# Reading a minibinder's interface with a TraR/DksA regulator

The binder covers a mostly helical surface of a TraR/DksA family transcriptional regulator from Bacteroidota, where nonpolar side chains lie beside charged ones. All structures and binding effects described here are computed, and none has been measured.

Target sequence: MPELNKPEIRQKIKSEIQKTEKLISEYIELTQPIEPENAIGRISRMDAINNKSVTEAALRKAREKLDKLKFALSKIDEENFGICIQCKAPIPIGRLLIMPQSQTCVKCSC

Starting binder, 77 residues: SNDDDDEDLTPEDRDFLADLRPRLDEMAEEGYTDDEMLEFAREIARILRKIGPEYRRYARLARRFARKFIAARRARQ

Predicted structure:
């Protein structure tokens, strides 16, 4: 049980890191100033300004998620990995697979 | 009730789905396609089945819920 959980969770964390890094790269490109060559076949200047503000918020959220994922990866070999930082109960395996960056159980996350 | 899906959910089943729904919502907001969201659920299900037979129920729940989530989104389009 514990040994099988850690290899699968480690692979899931690495996969989520890769997906999050790709998303961050895409958001960074979308937040660049609109230049004539970037506007070909794309949105208008006003739409780009509005999208930039929304995209910058999403970028901050993605960077926070990436930090948590990297922290989780750095801790996965510790005996207390998968333990809620608030109440010390085990974090359910399903939660760790869905959101491997999670540091709290369901009850403490509310 | 005809099948054993929603009427047989345990509190643990509800907790699992309560985590999965916001994750799928997040993926939709991040621009993932329906196929990518279904593949996410399939990957979770595969890992759950690999961990042990006691998790096969959660594996079925993940895939079934993701299909319902996608169908509901398509109906709103």
């Amino acid at each position: 049980m514990p040994e099988l959980n850690k290899p699968e969770i480690r692979q899931k964390i690495k996969s989520e890191i890769q997906k999050t890094e790709k998303l961050i790269s895409e958001y960074i490109e979308l937040t660049q100033p609109i230049e004539p060559e970037n506007a070909i076949g794309r949105i208008s200047r006003m739409d780009a300004i509005n999208n930039k503000s929304v995209t910058e918020a999403a970028l901050r959220k993605a960077r926070e998620k990436l930090d948590k994922l990297k922290f989780a990866l750095s801790k996965i070999d510790e005996e207390n990995f998968g333990i809620c930082i608030q109440c010390k109960a085990p974090i359910p395996i399903g939660r760790l697979l869905i959101m491997p960056q999670s540091q709290t159980c369901v009850k403490c996350s509310c | 009730s005809n099948d054993d899906d929603d009427e047989d959910l345990t509190p643990e089943d509800r907790d699992f789905l309560a985590d999965l729904r916001p994750r799928l919502d997040e993926m939709a907001e991040e621009g993932y396609t329906d196929d990518e969201m279904l593949e996410f659920a399939r990957e979770i299900a595969r890992i759950l089945r690999k961990i042990g037979p006691e998790y096969r129920r959660y594996a079925r729940l993940a895939r079934r819920f993701a299909r319902k989530f996608i169908a509901a989104r398509r109906a709103r389009q």

Replacements are always in the binder. Each design is compared with the parent sequence, the best so far, which changes only when a design improves on it.

## The rim of the interface

Design 1 is Glu29Pro + Ile47Ala. Glu29 has no steady contact, while Ile47 rests against target Glu8 and Leu97. Does this variant bind more strongly?

Prediction: No, it appears to bind far more weakly. The binder docks differently, with Ala47 hydrogen-bonding through backbone to target Tyr27. Proline may disrupt helix 1, and alanine offers little packing surface.

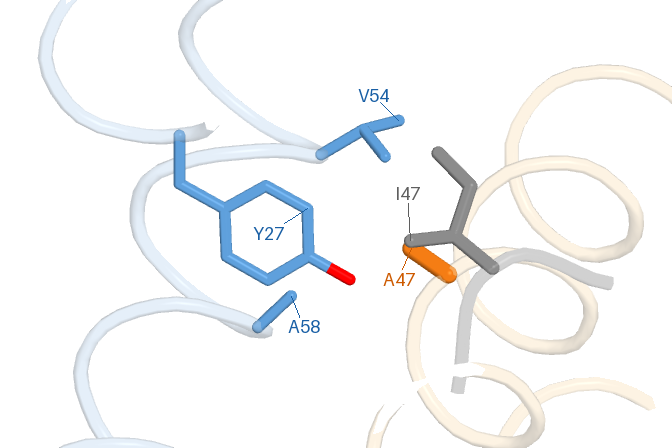
Ile47Ala near target Tyr27, Val54 and Ala58, with the old binder overlaid on the new pose (old side chain gray, new orange, target blue). Here and below, any dashes link polar atoms that lie close in one sampled model; some don't hold up in repeat predictions, and the text doesn't count them.

Design 2 is Phe16Val + Arg23Trp + Glu26Gln + Ile47Arg. Besides Ile47's contacts, Phe16 packs against target Gly94 and Ile98, Arg23 pairs with target Glu16 and touches Ile98, and Glu26 pairs with target Lys61 and Lys65. Is this a better binder?

Prediction: No, it is much poorer. No reliable pose emerges, perhaps because salt bridges and nonpolar packing are disturbed together.

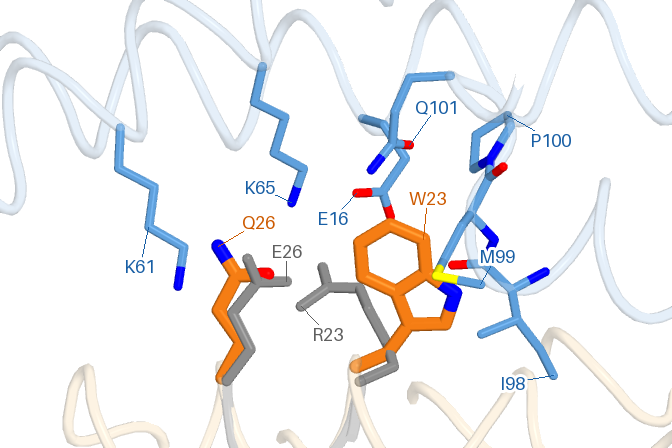
Arg23Trp and Glu26Gln overlaid on the parent's pose, near target Glu16, Lys61, Lys65 and Ile98.

Design 3 is Glu30Lys + Lys50Arg. Glu30 lies against target Leu23, and Lys50 grazes target Glu8. How does recognition change?

Prediction: It worsens sharply, leaving the docking uncertain. Lys30 may be repelled by the target lysines facing helix 1.

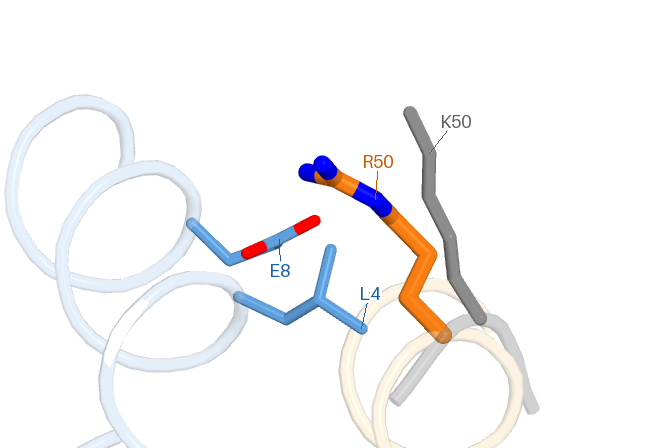
Lys50Arg overlaid on the parent's pose, near target Leu4 and Glu8.

## Around target Ile98

Design 4 is Phe16Gln + Arg23Met. Both original residues touch target Ile98, and Arg23 also pairs with target Glu16. Is binding stronger?

Prediction: No, it appears far weaker. Met23 still meets target Ile98 but cannot form a salt bridge, and Gln16 only brushes it. The pose shifts, separating Glu26 from target Lys65 and Ile47 from target Glu8. Both the ring and the charge may help position the binder.

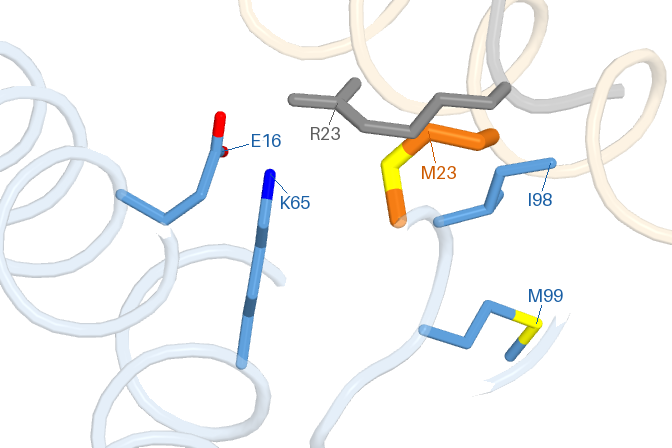
Arg23Met near target Glu16, Lys65, Ile98 and Met99.

Design 5 is Asp15Arg + Phe16Trp. Asp15 touches target Val106, and Phe16 covers target Gly94 and Ile98. Does this make a better binder?

Prediction: No, a poorer one. Arg15 has no steady partner and Trp16 retains only target Gly94, although Lys50 gains packing against target Glu8. The larger ring may fit less well.

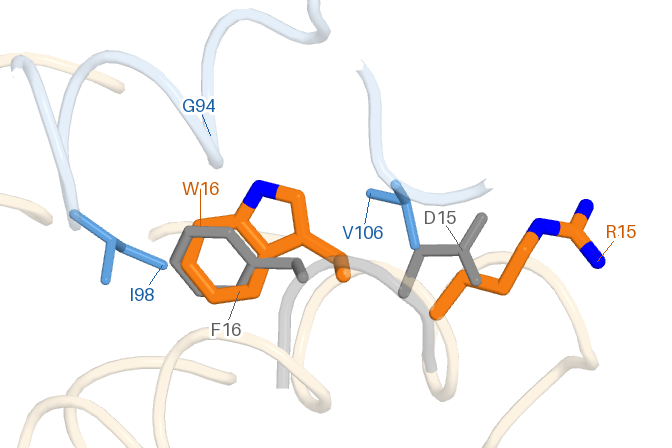
Phe16Trp and Asp15Arg near target Gly94, Ile98 and Val106.

Design 6 is Glu26Ser + Ile47Gly. Glu26 pairs with target Lys61 and Lys65, while Ile47 meets target Glu8 and Leu97. What happens to recognition?

Prediction: It deteriorates greatly, with no dependable pose. Serine gives up the charge, and glycine probably loosens helix 2 as well as removing a side chain.

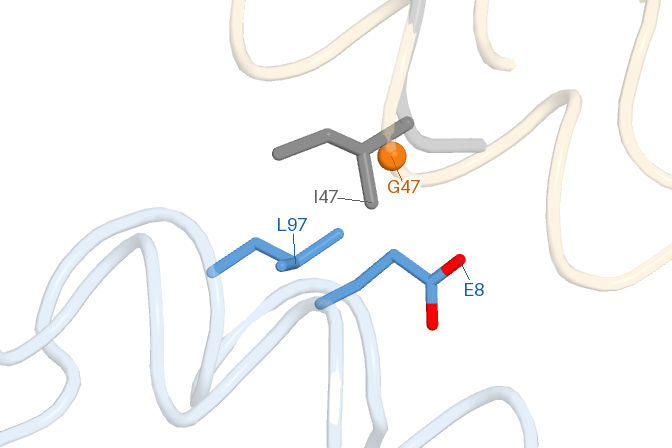
Ile47Gly overlaid on the parent's pose, near target Glu8 and Leu97.

Design 7 is Asp19Gln + Ile51Ser. Asp19 forms a salt bridge with target Arg95 and touches Ile98 and Met99; Ile51 sits against target Asn5 and Ile93. Does the variant bind more tightly?

Prediction: No, it appears weaker. Gln19 hydrogen-bonds to target Arg95 and touches Val106, while Ser51 scarcely reaches target Ile93. Tyr32 gains contact with target Lys19, apparently too little to offset the lost charge pair and packing.

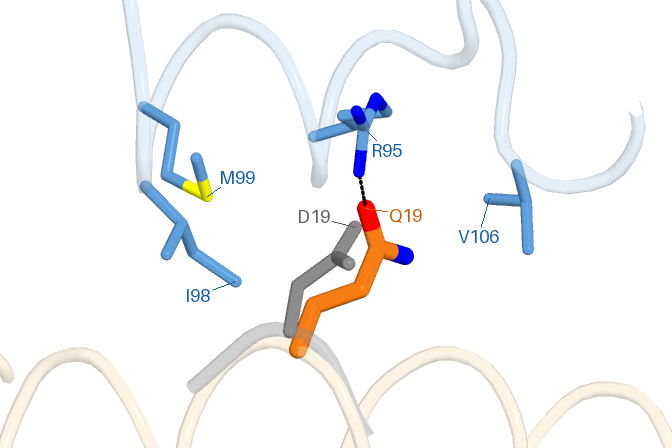
Asp19Gln near target Arg95, Ile98, Met99 and Val106.

Design 8 is Phe16Leu + Leu20Phe + Glu29Ala + Phe40Trp. Phe16, Leu20 and Phe40 converge on target Ile98, while Glu29 has no steady partner. Is this an improvement?

Prediction: No, it is a much poorer binder, without a convincing pose. The cluster stays hydrophobic, so shape may be the problem.

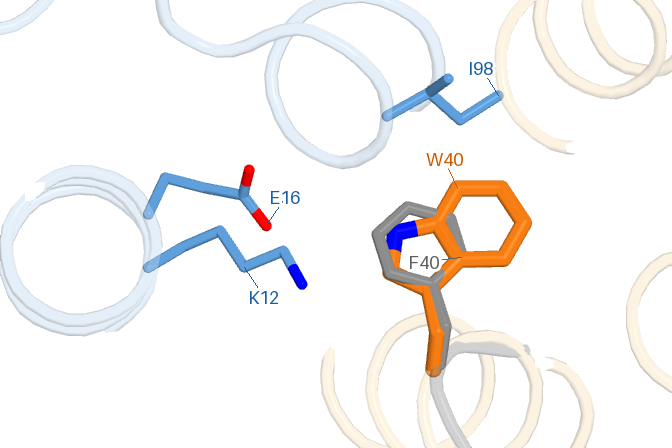
Phe40Trp overlaid on the parent's pose, near target Lys12, Glu16 and Ile98.

Design 9 is Glu26Asp + Glu43Tyr. Glu26 pairs with target Lys61 and Lys65, and Glu43 with target Lys12. How is recognition affected?

Prediction: It worsens greatly, and the binder cannot be placed reliably. Aspartate may be too short to reach the lysines, or tyrosine too bulky beside target Lys12.

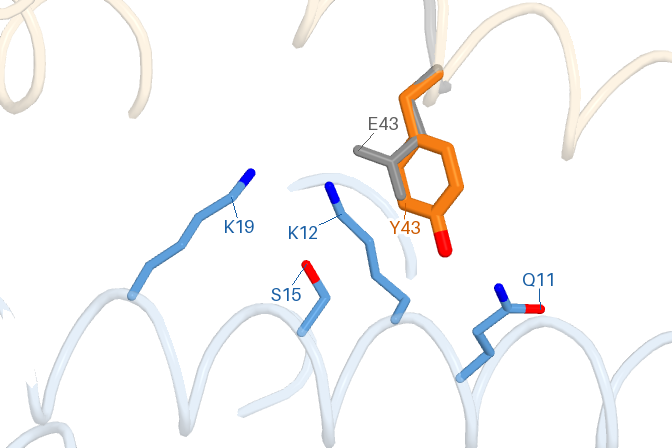
Glu43Tyr overlaid on the parent's pose, near target Gln11, Lys12, Ser15 and Lys19.

Design 10 is Phe16Ile + Arg23Phe + Ile44Val + Leu48Phe. Phe16, Arg23 and Ile44 touch target Ile98, while Ile44 and Leu48 meet target Leu97. Is binding stronger?

Prediction: No, it appears far weaker, with no trustworthy pose. Reshaping the nonpolar core while removing Arg23's charge probably spoils the fit.

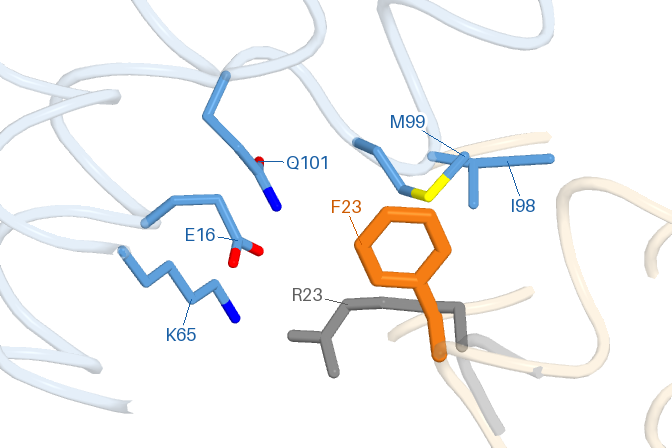
Arg23Phe overlaid on the parent's pose, near target Glu16, Lys65 and Ile98.

## The target's lysines and N-terminal loop

Design 11 is Tyr32Glu + Ile51Tyr. Tyr32, in a loop, grazes target Lys19; Ile51 contacts target Asn5 and Ile93. Is this a better binder?

Prediction: Yes, and it becomes the parent sequence. Glu32 forms a salt bridge with target Lys19. Tyr51 packs against target Pro2 and Ile93 and hydrogen-bonds to the Asn5 backbone, while Arg23 gains a hydrogen bond to the target's Ile98 backbone. Charge matching and the ring's longer reach may both contribute.

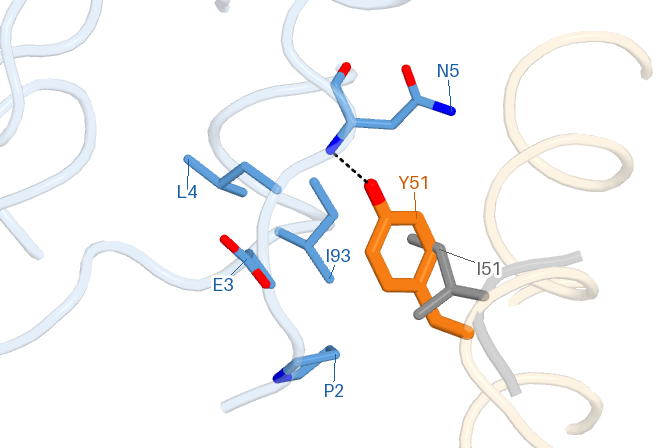
Ile51Tyr near target Pro2, Asn5 and Ile93, with the old binder overlaid on the new pose.

Design 12 is Glu26Gln + Glu32Arg. These glutamates pair with target Lys65 and Lys19, respectively. How does recognition respond?

Prediction: It worsens. Gln26 touches target Lys65 without a salt bridge. Arg32 pairs with target Glu16 but sits close to Lys19 and Lys65, where repulsion probably outweighs that gain.

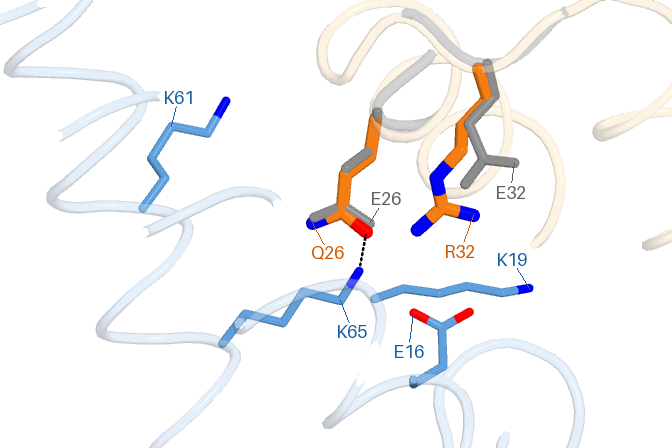
Glu32Arg and Glu26Gln near target Glu16, Lys19, Lys61 and Lys65.

Design 13 is Phe16Trp + Lys50Tyr. Phe16 covers target Gly94 and Ile98, and Lys50 now pairs with target Glu8. Does the variant bind more strongly?

Prediction: No, it appears to bind far more weakly. Trp16 keeps both contacts, while Tyr50 has no steady partner. The lost salt bridge may matter, although tryptophan could also fit poorly in ways these contacts do not reveal.

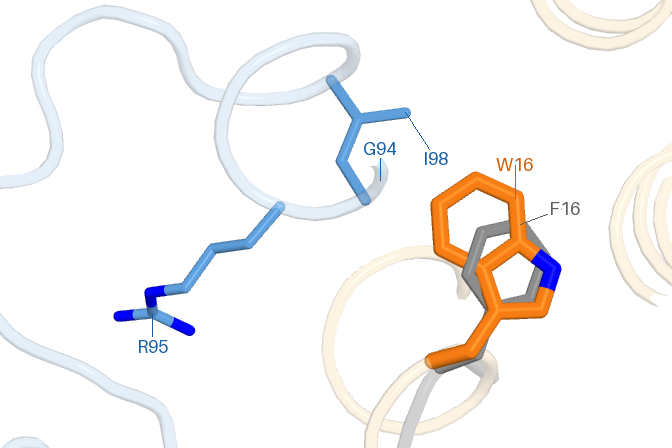
Phe16Trp near target Gly94, Arg95 and Ile98.

Design 14 is Glu26Asn + Glu32Val + Ile44Arg + Leu48Met. The glutamates pair with target Lys65 and Lys19; Ile44 and Leu48 pack against target Leu97, and Ile44 also against Ile98. Does this improve the binder?

Prediction: No, it is much poorer, and its placement is uncertain. Removing the acids and pushing a charge into the nonpolar patch are both plausible causes.

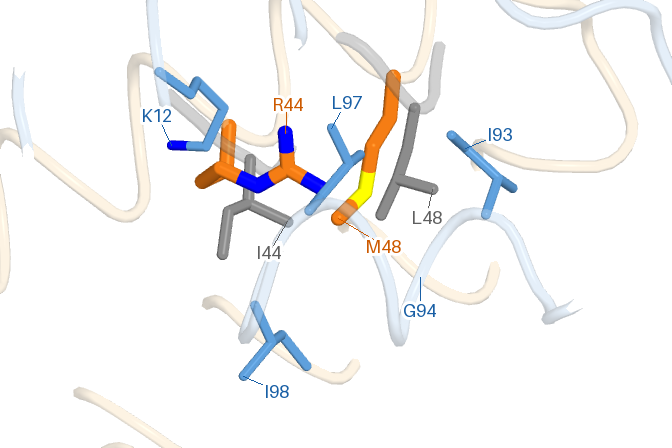
Ile44Arg and Leu48Met overlaid on the parent's pose, near target Lys12, Leu97 and Ile98.

Design 15 is Glu26Tyr + Tyr51Arg. Glu26 pairs with target Lys65, while Tyr51 engages target Pro2, Asn5 and Ile93. How does recognition change?

Prediction: It worsens sharply. Tyr26 lies against target Lys61 and Lys65 without a salt bridge. Arg51 keeps target Ile93 and hydrogen-bonds to Asn5 and the Glu3 backbone, but loses Pro2. These new bonds apparently cannot make up for the lost acid and ring packing.

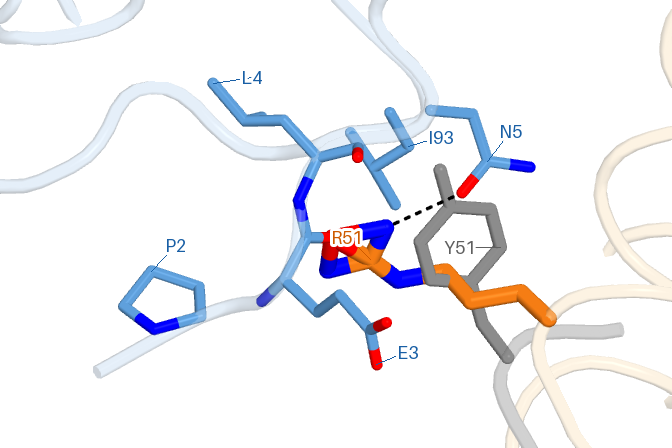
Tyr51Arg near target Pro2, Glu3, Asn5 and Ile93.

## Helix 2 and its neighbours

Design 16 is Asp3Glu + Glu43Ser + Ile47Ser + Arg49Glu. Glu43 pairs with target Lys12, and Ile47 touches target Glu8 and Leu97. Asp3 and Arg49 have no steady contacts. Is binding stronger?

Prediction: Yes, it appears stronger, and this becomes the parent sequence. Both serines hydrogen-bond to target Lys12, and Ser47 also bonds to target Glu8 while still touching Leu97. The new glutamates make no steady contact, and Arg23 loses its backbone hydrogen bond. Small hydroxyl side chains may suit this charged edge, offering bonds that alanine and glycine side chains cannot, though no replacement is tested alone.

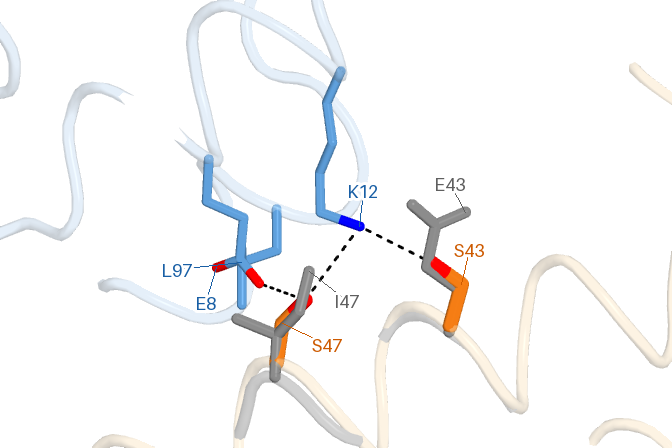
Ile47Ser and Glu43Ser near target Glu8, Lys12 and Leu97.

Design 17 is Phe16Tyr + Glu30Asp + Glu32Lys + Tyr55Lys. In that order, the original residues contact target Gly94 and Ile98, Leu23, Lys19, and Pro2. Is this a better binder?

Prediction: No, it is poorer. Tyr16 and Asp30 keep their packing, and Asp30 adds a hydrogen bond to target Tyr27. Lys32 has no steady partner, Lys55 only brushes target Ile93, and Tyr51 loses target Pro2. The missing salt bridge and aromatic contacts probably outweigh the new bond.

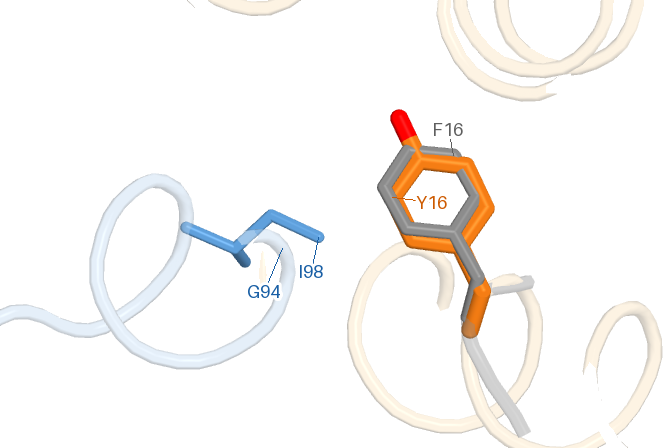
Phe16Tyr near target Gly94 and Ile98.

## What this target wants from a binder

Design 16 is the best predicted binder, carrying Asp3Glu + Tyr32Glu + Glu43Ser + Ile47Ser + Arg49Glu + Ile51Tyr.

Final sequence: SNEDDDEDLTPEDRDFLADLRPRLDEMAEEGETDDEMLEFARSIARSLEKYGPEYRRYARLARRFARKFIAARRARQ

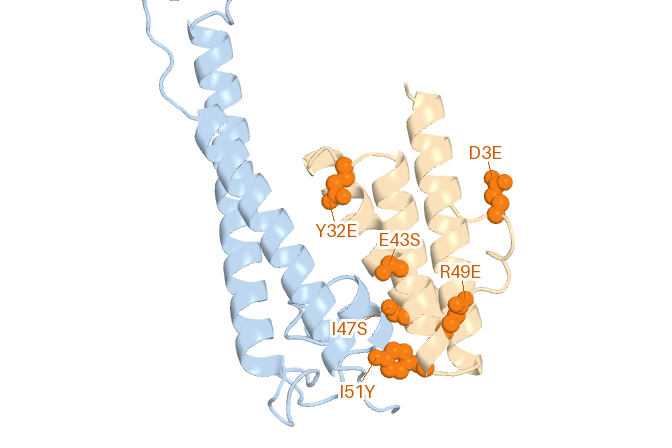
The final complex, with the target pale blue, the binder pale orange and side chains that differ from the start as orange spheres.

Because replacements come in groups, individual preferences remain inferences. The predictions favor a closely fitted hydrophobic core of binder Phe16, Leu20, Phe40, Ile44 and Leu48 over target Gly94, Leu97 and Ile98.

Around it, they favor complementary charges: binder Asp19 with target Arg95, Arg23 with target Glu16, Glu26 with target Lys65, Glu32 with target Lys19, and Lys50 with target Glu8. Binder Glu29 also reaches target Lys61 in the final model. Serines at binder positions 43 and 47 suit the edge at target Glu8 and Lys12, and tyrosines at 51 and 55 cover target Pro2.

The predictions argue against resizing the core side chains, burying a charge among them, replacing Glu26, facing the target's lysines with positive charges, or putting proline or glycine into the binding helices.